The target was a GNAT-family acetyltransferase from Mesobacillus foraminis.

Target sequence: MVNLNWRPFTFKEMAFFESVVEDSPAWQTVELNGKALSNFIGEWQSIGEWRIWDIEGELAGITFHLETAPSNGKPWLGTMLVKNSMREKGAAHSMIHSLSQELKDKGSSVLFTGIPIAQNTWAEFLSRCGFEQFKTETSEEGTYLILIRPL

Starting nanobody, numbered sequentially rather than by an antibody scheme: QVQLQESGGGSVQAGGSLKLSCAASGRTFSTYAMGWFRQAPGQDREFVATISSDGIINYADSVKGRFTISRDNAKNTGYLQMNSLKPEDTAVYYCAAIGPFYLGGSSSKLYWGQGTQVTVSS

This is the structural model for those sequences.
Amino acid sequence: MVNLNWRPFTFKEMAFFESVVEDSPAWQTVELNGKALSNFIGEWQSIGEWRIWDIEGELAGITFHLETAPSNGKPWLGTMLVKNSMREKGAAHSMIHSLSQELKDKGSSVLFTGIPIAQNTWAEFLSRCGFEQFKTETSEEGTYLILIRPL
Amino acid sequence: QVQLQESGGGSVQAGGSLKLSCAASGRTFSTYAMGWFRQAPGQDREFVATISSDGIINYADSVKGRFTISRDNAKNTGYLQMNSLKPEDTAVYYCAAIGPFYLGGSSSKLYWGQGTQVTVSS
């Protein structure tokens, strides 16, 4: 992807965020857990950054990340939602690459993310985006696979 | 049910001190970061301090040297010692338990307390 752009998400873009969530019913069920979308966005906005992305002028997706996660002080990708029509066009790879380059330019050497241990489809997807399996972690919520993307 | 309950807020003269506590119940948060955020009327909630499970601490520039965050995992409790308080520190202070970030939502947990008012008079 050549012409990729992003801007900070604002609630003026709420209609697009809602449309991508409609494309992502599993994410809606799991991540929102009964919260209104606007409340969910607002709570996490205090801690990290929501971005809206376009490719060749077409809105493509939404990301959430932290540059300095409270848990380990490292950058973390927390959410990535891609419009269905953009998923087979390399949008996720392009967005992750762009974010990764930005973090590298700021001095970071790695980007973290994590998934539930049994989510093989997500692990394969993230591997195609440059993430590598790093370790497992167990919390009260369950066992998770932590992945890193070398920068 | 998981609850975070702040205590220790109140009114104090400029230059004074307060110690906030955040008691967690319903589960332990030993693997979570604990944090403090504040919100003045008409403003967005802003970061004050965090402490990770491994003891990594970050402060907002506006409170460095005056505030000290700590935690006691055995008591499932976080603390914020606030010294040399200024009128601009006036806000509702919120405790947070902040889980490691995982793609897929159910692993990305964020818990907030109800807030405790801190008022600093000039």

All structures and outcomes here were computed, and none was tested by experiment.

The first variant combined I56S in CDR2 with G104N in CDR3. I56 had packed against target N72, while G104 only brushed target G78 and W122. The variant's predicted binding underperformed the starting design, which remained the reference. N104 reached target W27 and hydrogen-bonded to the backbone of target G78 and M80, but S56 found no steady partner, and binder I98 and S108 each lost some packing. Those losses may have outweighed the new bonds.

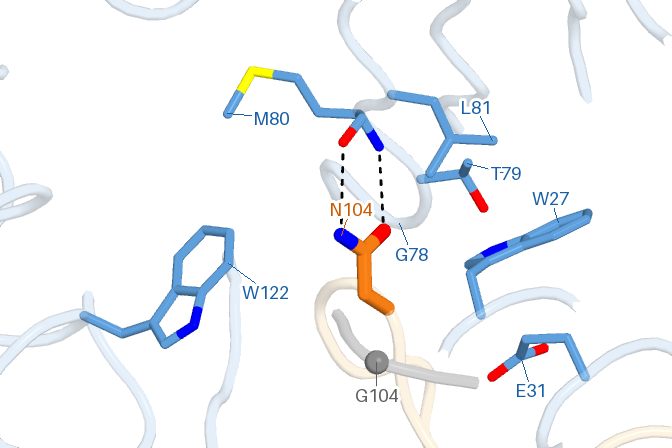
G104N near target W27, G78 and M80, with the old side chain gray, the new one orange and target residues blue. The close-ups each come from a single predicted structure, whose polar contacts are dashed; some don't hold up in repeat predictions, and the text doesn't count them.

A33S changed a CDR1 residue resting on target P70, and S106G a CDR3 residue grazing target V30 and Y144. This form was predicted to grip the target more tightly and became the reference. S33 kept the packing and added a hydrogen bond to the P70 backbone, while G106 lay lightly against target V30, E31, P116 and Y144. Either the added hydroxyl or a more pliable loop could have helped.

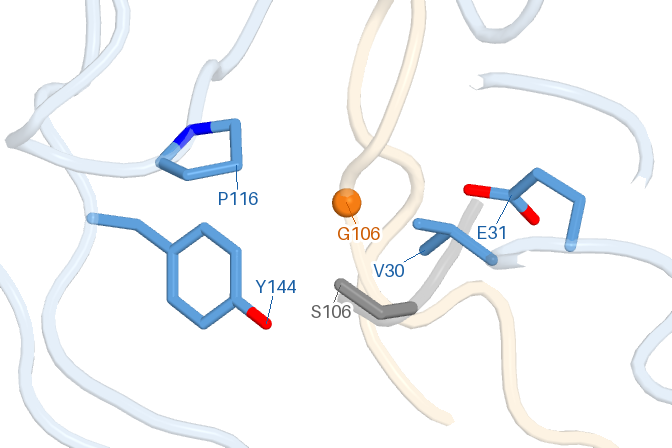
S106G beside target V30, E31, P116 and Y144.

G99N and L110D both fell in CDR3, where G99 had skimmed target W44 and L110 had packed against target E43, W44 and I47. Relative to the reference, the pair was predicted to bind far worse. No reliable complex emerged. Aspartate plausibly suited this patch poorly, removing hydrophobic surface and bringing negative charge near E43, though N99 may also have strained the loop.

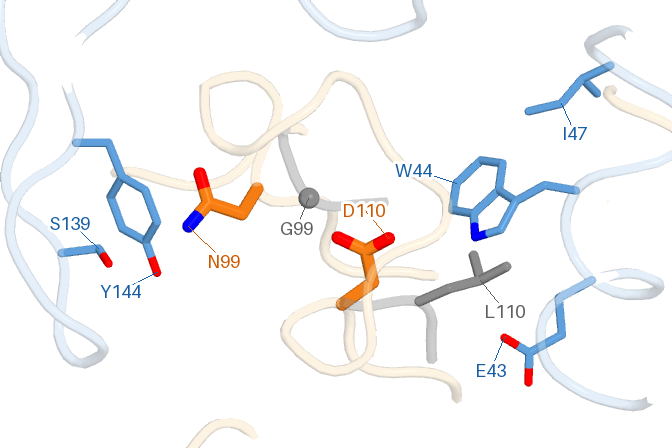
L110D and G99N with target E43, W44 and I47.

Next came F101N, L103M and G106A, all in CDR3. F101 had lain against target W44, F64 and G78, and G106 had made only light contacts. L103 had packed on target T79, M80, W122 and L126, pairing its backbone with target G78 and G114. The variant's modelled binding fell short of the reference. The pose shifted: N101 hydrogen-bonded to target S71, and M103 moved to target F40, W50 and F64 without its backbone bonds. Taking a nonpolar ring away from aromatic neighbours may have unseated the loop.

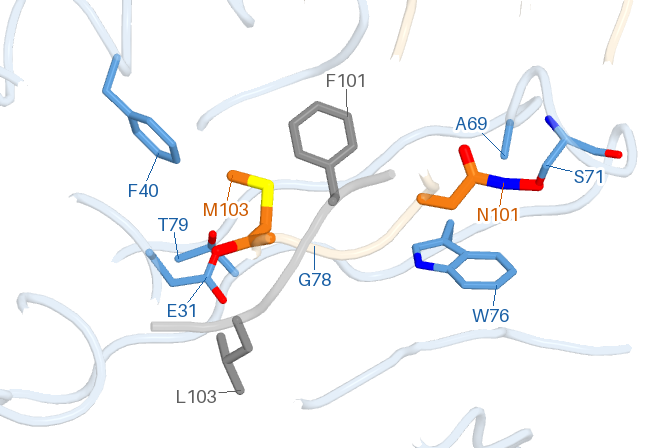
L103M and F101N near target F40, S71 and W76, with the old binder superposed on the new pose.

S52Y enlarged a CDR2 residue touching target S71, while G105A and G106S added side chains where CDR3 passed target V30, E31 and P116. This form was expected to grip much less tightly. It could not be placed with confidence. All three mutations added bulk, so crowding was a reasonable suspect, as was the loss of glycine's backbone freedom.

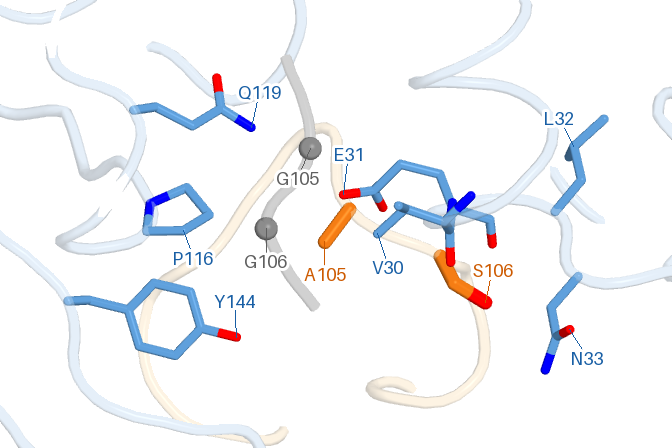
G105A and G106S near target V30, E31 and P116, superposed on the earlier pose.

Y32A, I56L and F101P touched all three CDRs. Y32 had hydrogen-bonded to target E141, I56 had met target N72, and F101 had packed on target W44, F64 and G78. Relative to the reference, this variant was predicted to bind better, and all three mutations were carried forward. A32 lost steady contact and L56 stayed on N72. P101 packed on target W44, L66, W76 and G78, with a backbone hydrogen bond to W76. Proline may have stiffened the loop while keeping a nonpolar ring among the aromatics, though its contribution was not isolated.

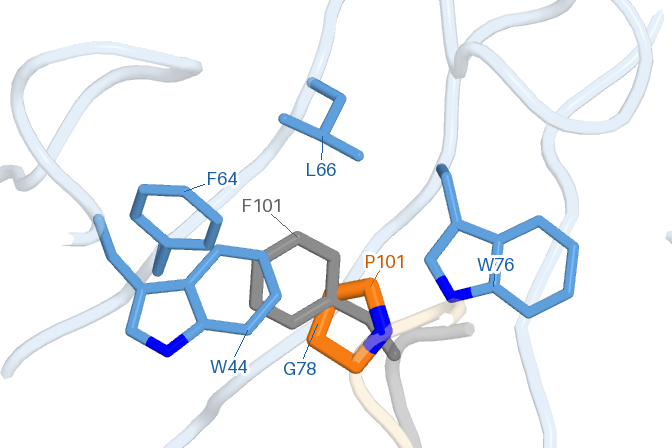
F101P among target W44, F64, L66, W76 and G78.

A32Y restored the tyrosine at a position now without a steady partner. It came with L103M, replacing a leucine packed on target L77, T79, T113, W122 and L126. The variant's predicted binding paralleled that of the reference, which was retained. Y32 regained target E141, and M103 kept similar packing and the backbone bond to target G114, while P101 lost its bond to target W76. Methionine thus seemed tolerable here, although opposing effects could have cancelled.

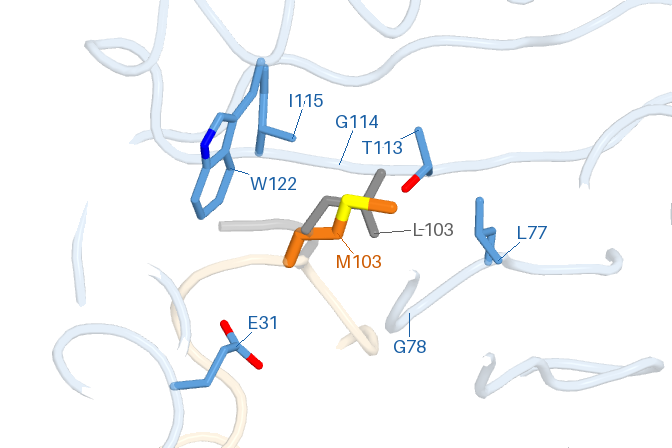
L103M beside target L77, G114, I115 and W122.

S107N and L110Y altered the later part of CDR3, where S107 had grazed target V30 and E31, and L110 had covered target E43, W44 and I47. This form was modelled as gripping less tightly. N107 hydrogen-bonded to target Y144, and Y110 kept the packing while bonding to target S46 and the E43 backbone. However, framework W112 lost target S46 and I47, and P101 lost its bond to target W76. The larger residues may have made their contacts at their neighbours' expense.

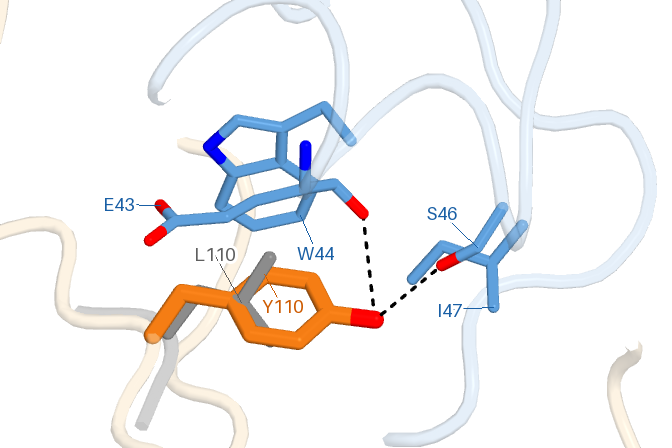
L110Y against target E43, W44, S46 and I47.

Y102D, G104F and K109I followed in CDR3. Y102 had packed on target W76, G114 and Y144 and hydrogen-bonded to target E137. G104 had skimmed target V30, P116 and W122, and K109 had rested on target E141. Relative to the reference, the trio was expected to bind much worse. D102 moved over to target A69, P70 and S71, F104 met target E31 and G78, and I109 stayed on E141. Replacing an aromatic hydrogen-bond donor with an acid near E137 was a likely contributor.

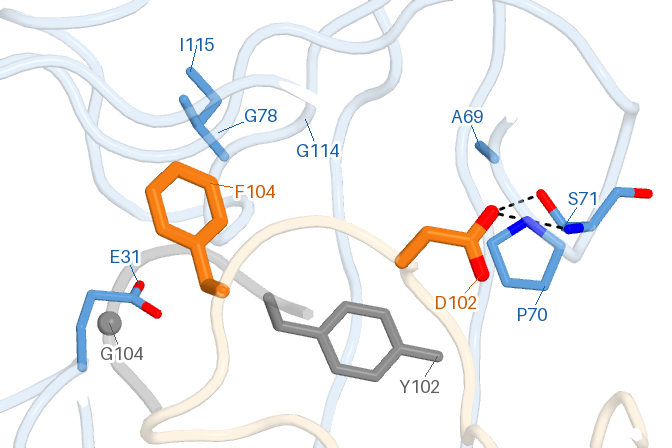
Y102D and G104F near target E31, P70, S71 and G78, with the old binder superposed on the new pose.

T28Y, N58F and S108Q changed one residue in each CDR. T28 had hydrogen-bonded to target E140, whereas N58 and S108 had only brushed target T68 and E31, respectively. The variant's computed binding trailed the reference. F58 gained packing on target T68 and G73, but Y28 and Q108 made only glancing contacts, and P101 again lost its bond to target W76. These changes did not single out a cause.

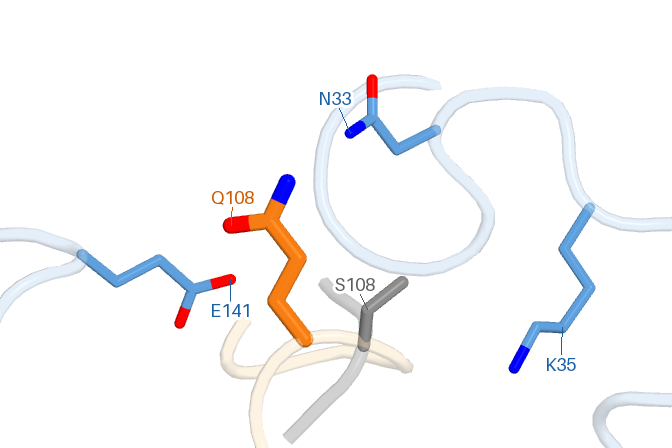
S108Q near target N33, K35 and E141.

S33A returned alanine to the position on target P70, and G99D put an acid where glycine had skimmed target W44. This form was predicted to hold the target less tightly. Both positions kept the same partners, yet P101 lost target L66 and W76, and K109 lost target E141. The loop had apparently rearranged, perhaps because position 99 needed glycine's flexibility.

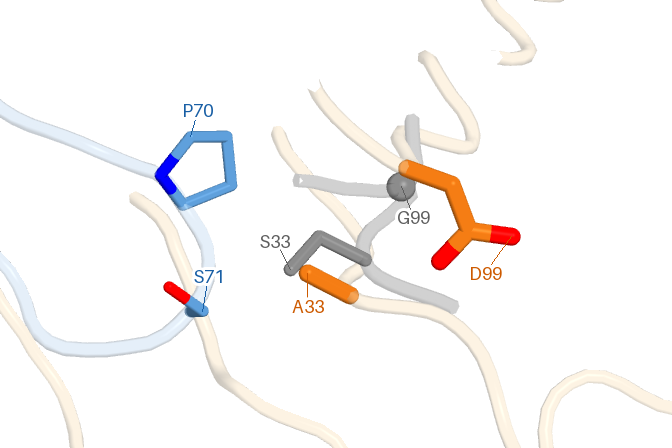
S33A and G99D, shown with target P70 and S71.

T50G and N58R lay in CDR2, where T50 had packed on target P70 and N58 had grazed target T68. Relative to the reference, this variant was predicted to bind far worse. With no trustworthy pose, the reason remained conjecture: glycine would remove the packing on P70, and a long arginine might not fit beside T68.

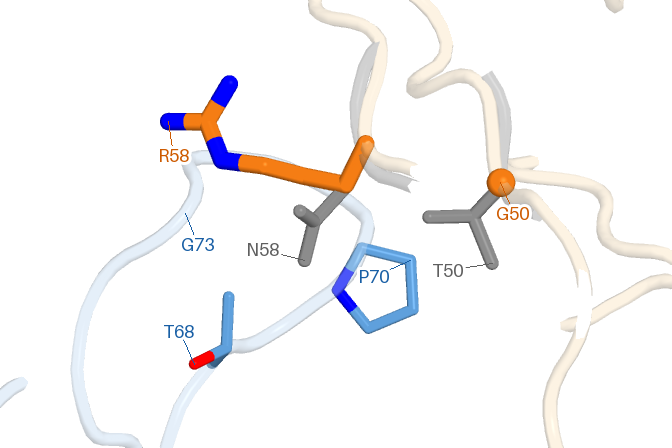
N58R and T50G near target T68, P70 and G73, superposed on the earlier pose.

T28V removed a hydroxyl from the residue bonded to target E140, and S107L enlarged one in slight contact with target V30 and E31. The variant's predicted binding outperformed the reference, and it became the new reference. V28 made no steady contact, but binder S30 took over bonding to E140. L107 settled among target F40, W44, W50, F64 and G78, with backbone hydrogen bonds to target E31 and W44. Burying leucine in this aromatic pocket was the likeliest gain, enough perhaps to offset P101 losing its bond to target W76, though the two mutations were not separated.

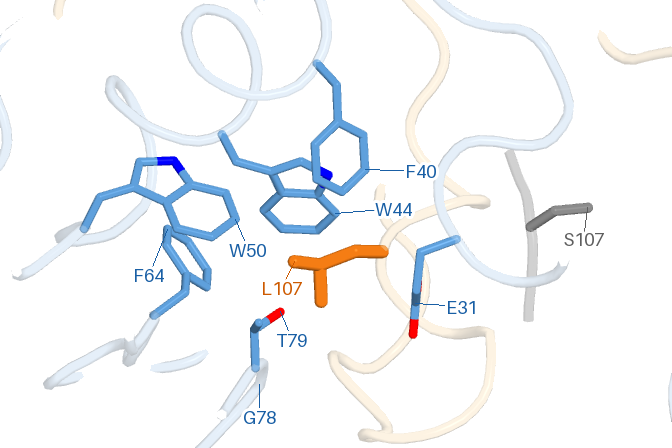
S107L among target F40, W44, W50 and F64, with the old binder superposed on the new pose.

S52I replaced the serine against target S71, and Y102L the tyrosine that packed on target W76, G114, Y144 and I146 and bonded to target E137. This form was expected to grip far less tightly. No dependable pose was found. Leucine offered neither the ring nor the hydroxyl, and isoleucine, like tyrosine earlier, may have been too large at 52.

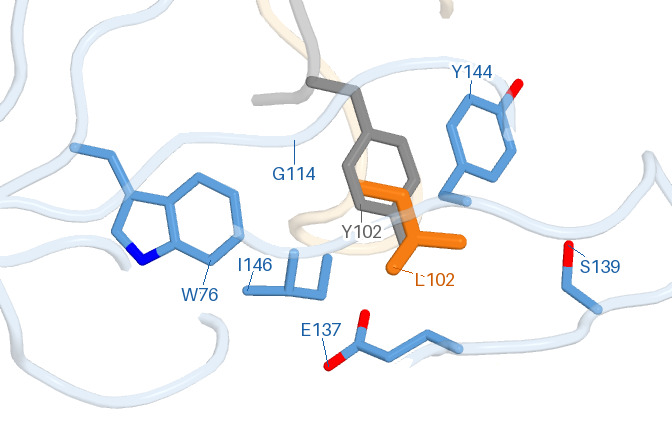
Y102L near target W76, E137, Y144 and I146, superposed on the earlier pose.

L103H and K109R came next. L103 had packed on target L77, G78, T79, T113 and I115, and K109 had formed a salt bridge with target E141. Relative to the reference, the pair was computed to bind worse. H103 kept the backbone bond to target G114 but turned toward target W27, M80 and W122, bonding to the G78 and M80 backbone. R109 lost the salt bridge despite its charge. That loss, and the departure from leucine's nonpolar seat, may both have mattered.

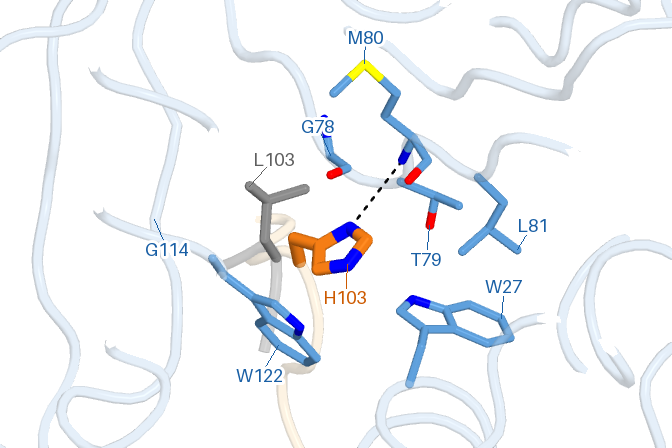
L103H near target W27, G78, M80 and W122.

L56D placed an acid where leucine had met target N72, and L103G stripped the side chain lying on target L77, T79, T113 and I115. The variant's predicted binding fell far below the reference. The complex could not be modelled convincingly, plausibly because both mutations gave up hydrophobic packing.

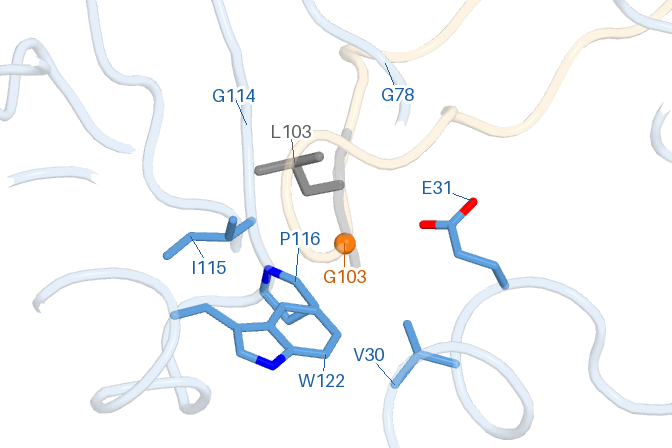
L103G near target G78, G114, I115 and W122.

The best design overall carried T28V, Y32A, A33S, I56L, F101P, S106G and S107L. It was predicted to bind far better than the start, with a confidently modelled interface.

Final sequence: QVQLQESGGGSVQAGGSLKLSCAASGRVFSTASMGWFRQAPGQDREFVATISSDGLINYADSVKGRFTISRDNAKNTGYLQMNSLKPEDTAVYYCAAIGPPYLGGGLSKLYWGQGTQVTVSS

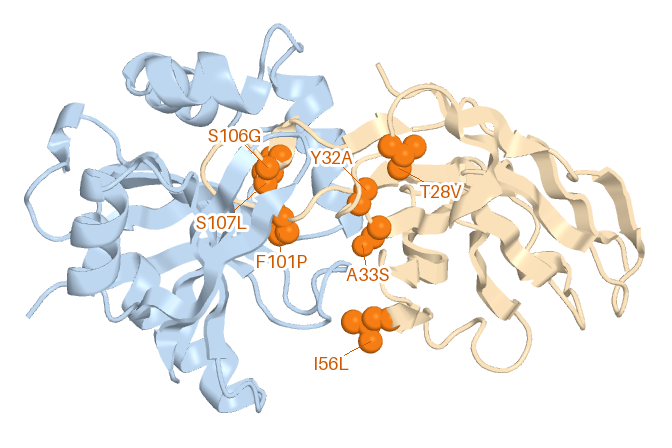
The final complex, with the target pale blue, the binder pale orange and side chains that differ from the start as orange spheres.

For this target, the predictions favored an interface carried by nonpolar CDR3 residues: proline at 101 against target L66 and W76, leucine at 107 in the target's aromatic pocket, and leucine at 110 on target W44 and I47. Position 103 suited leucine, or possibly methionine, with its backbone paired to target G114. Tyrosine at 102 supplied both packing and a hydrogen bond to target E137. Around this core, they favored binder S33, T50 and a small S52 against target P70 and S71, an aliphatic residue at 56, and binder S30 and K109 facing target E140 and E141.

Because every mutation was tested in company, the cautions are tentative. The predictions argued against replacing the binder's glycines at 99 and 104 to 106, adding bulk at 52 or 58, introducing aspartate at 56, 102 or 110, and trading hydrophobic packing for extra hydrogen bonds.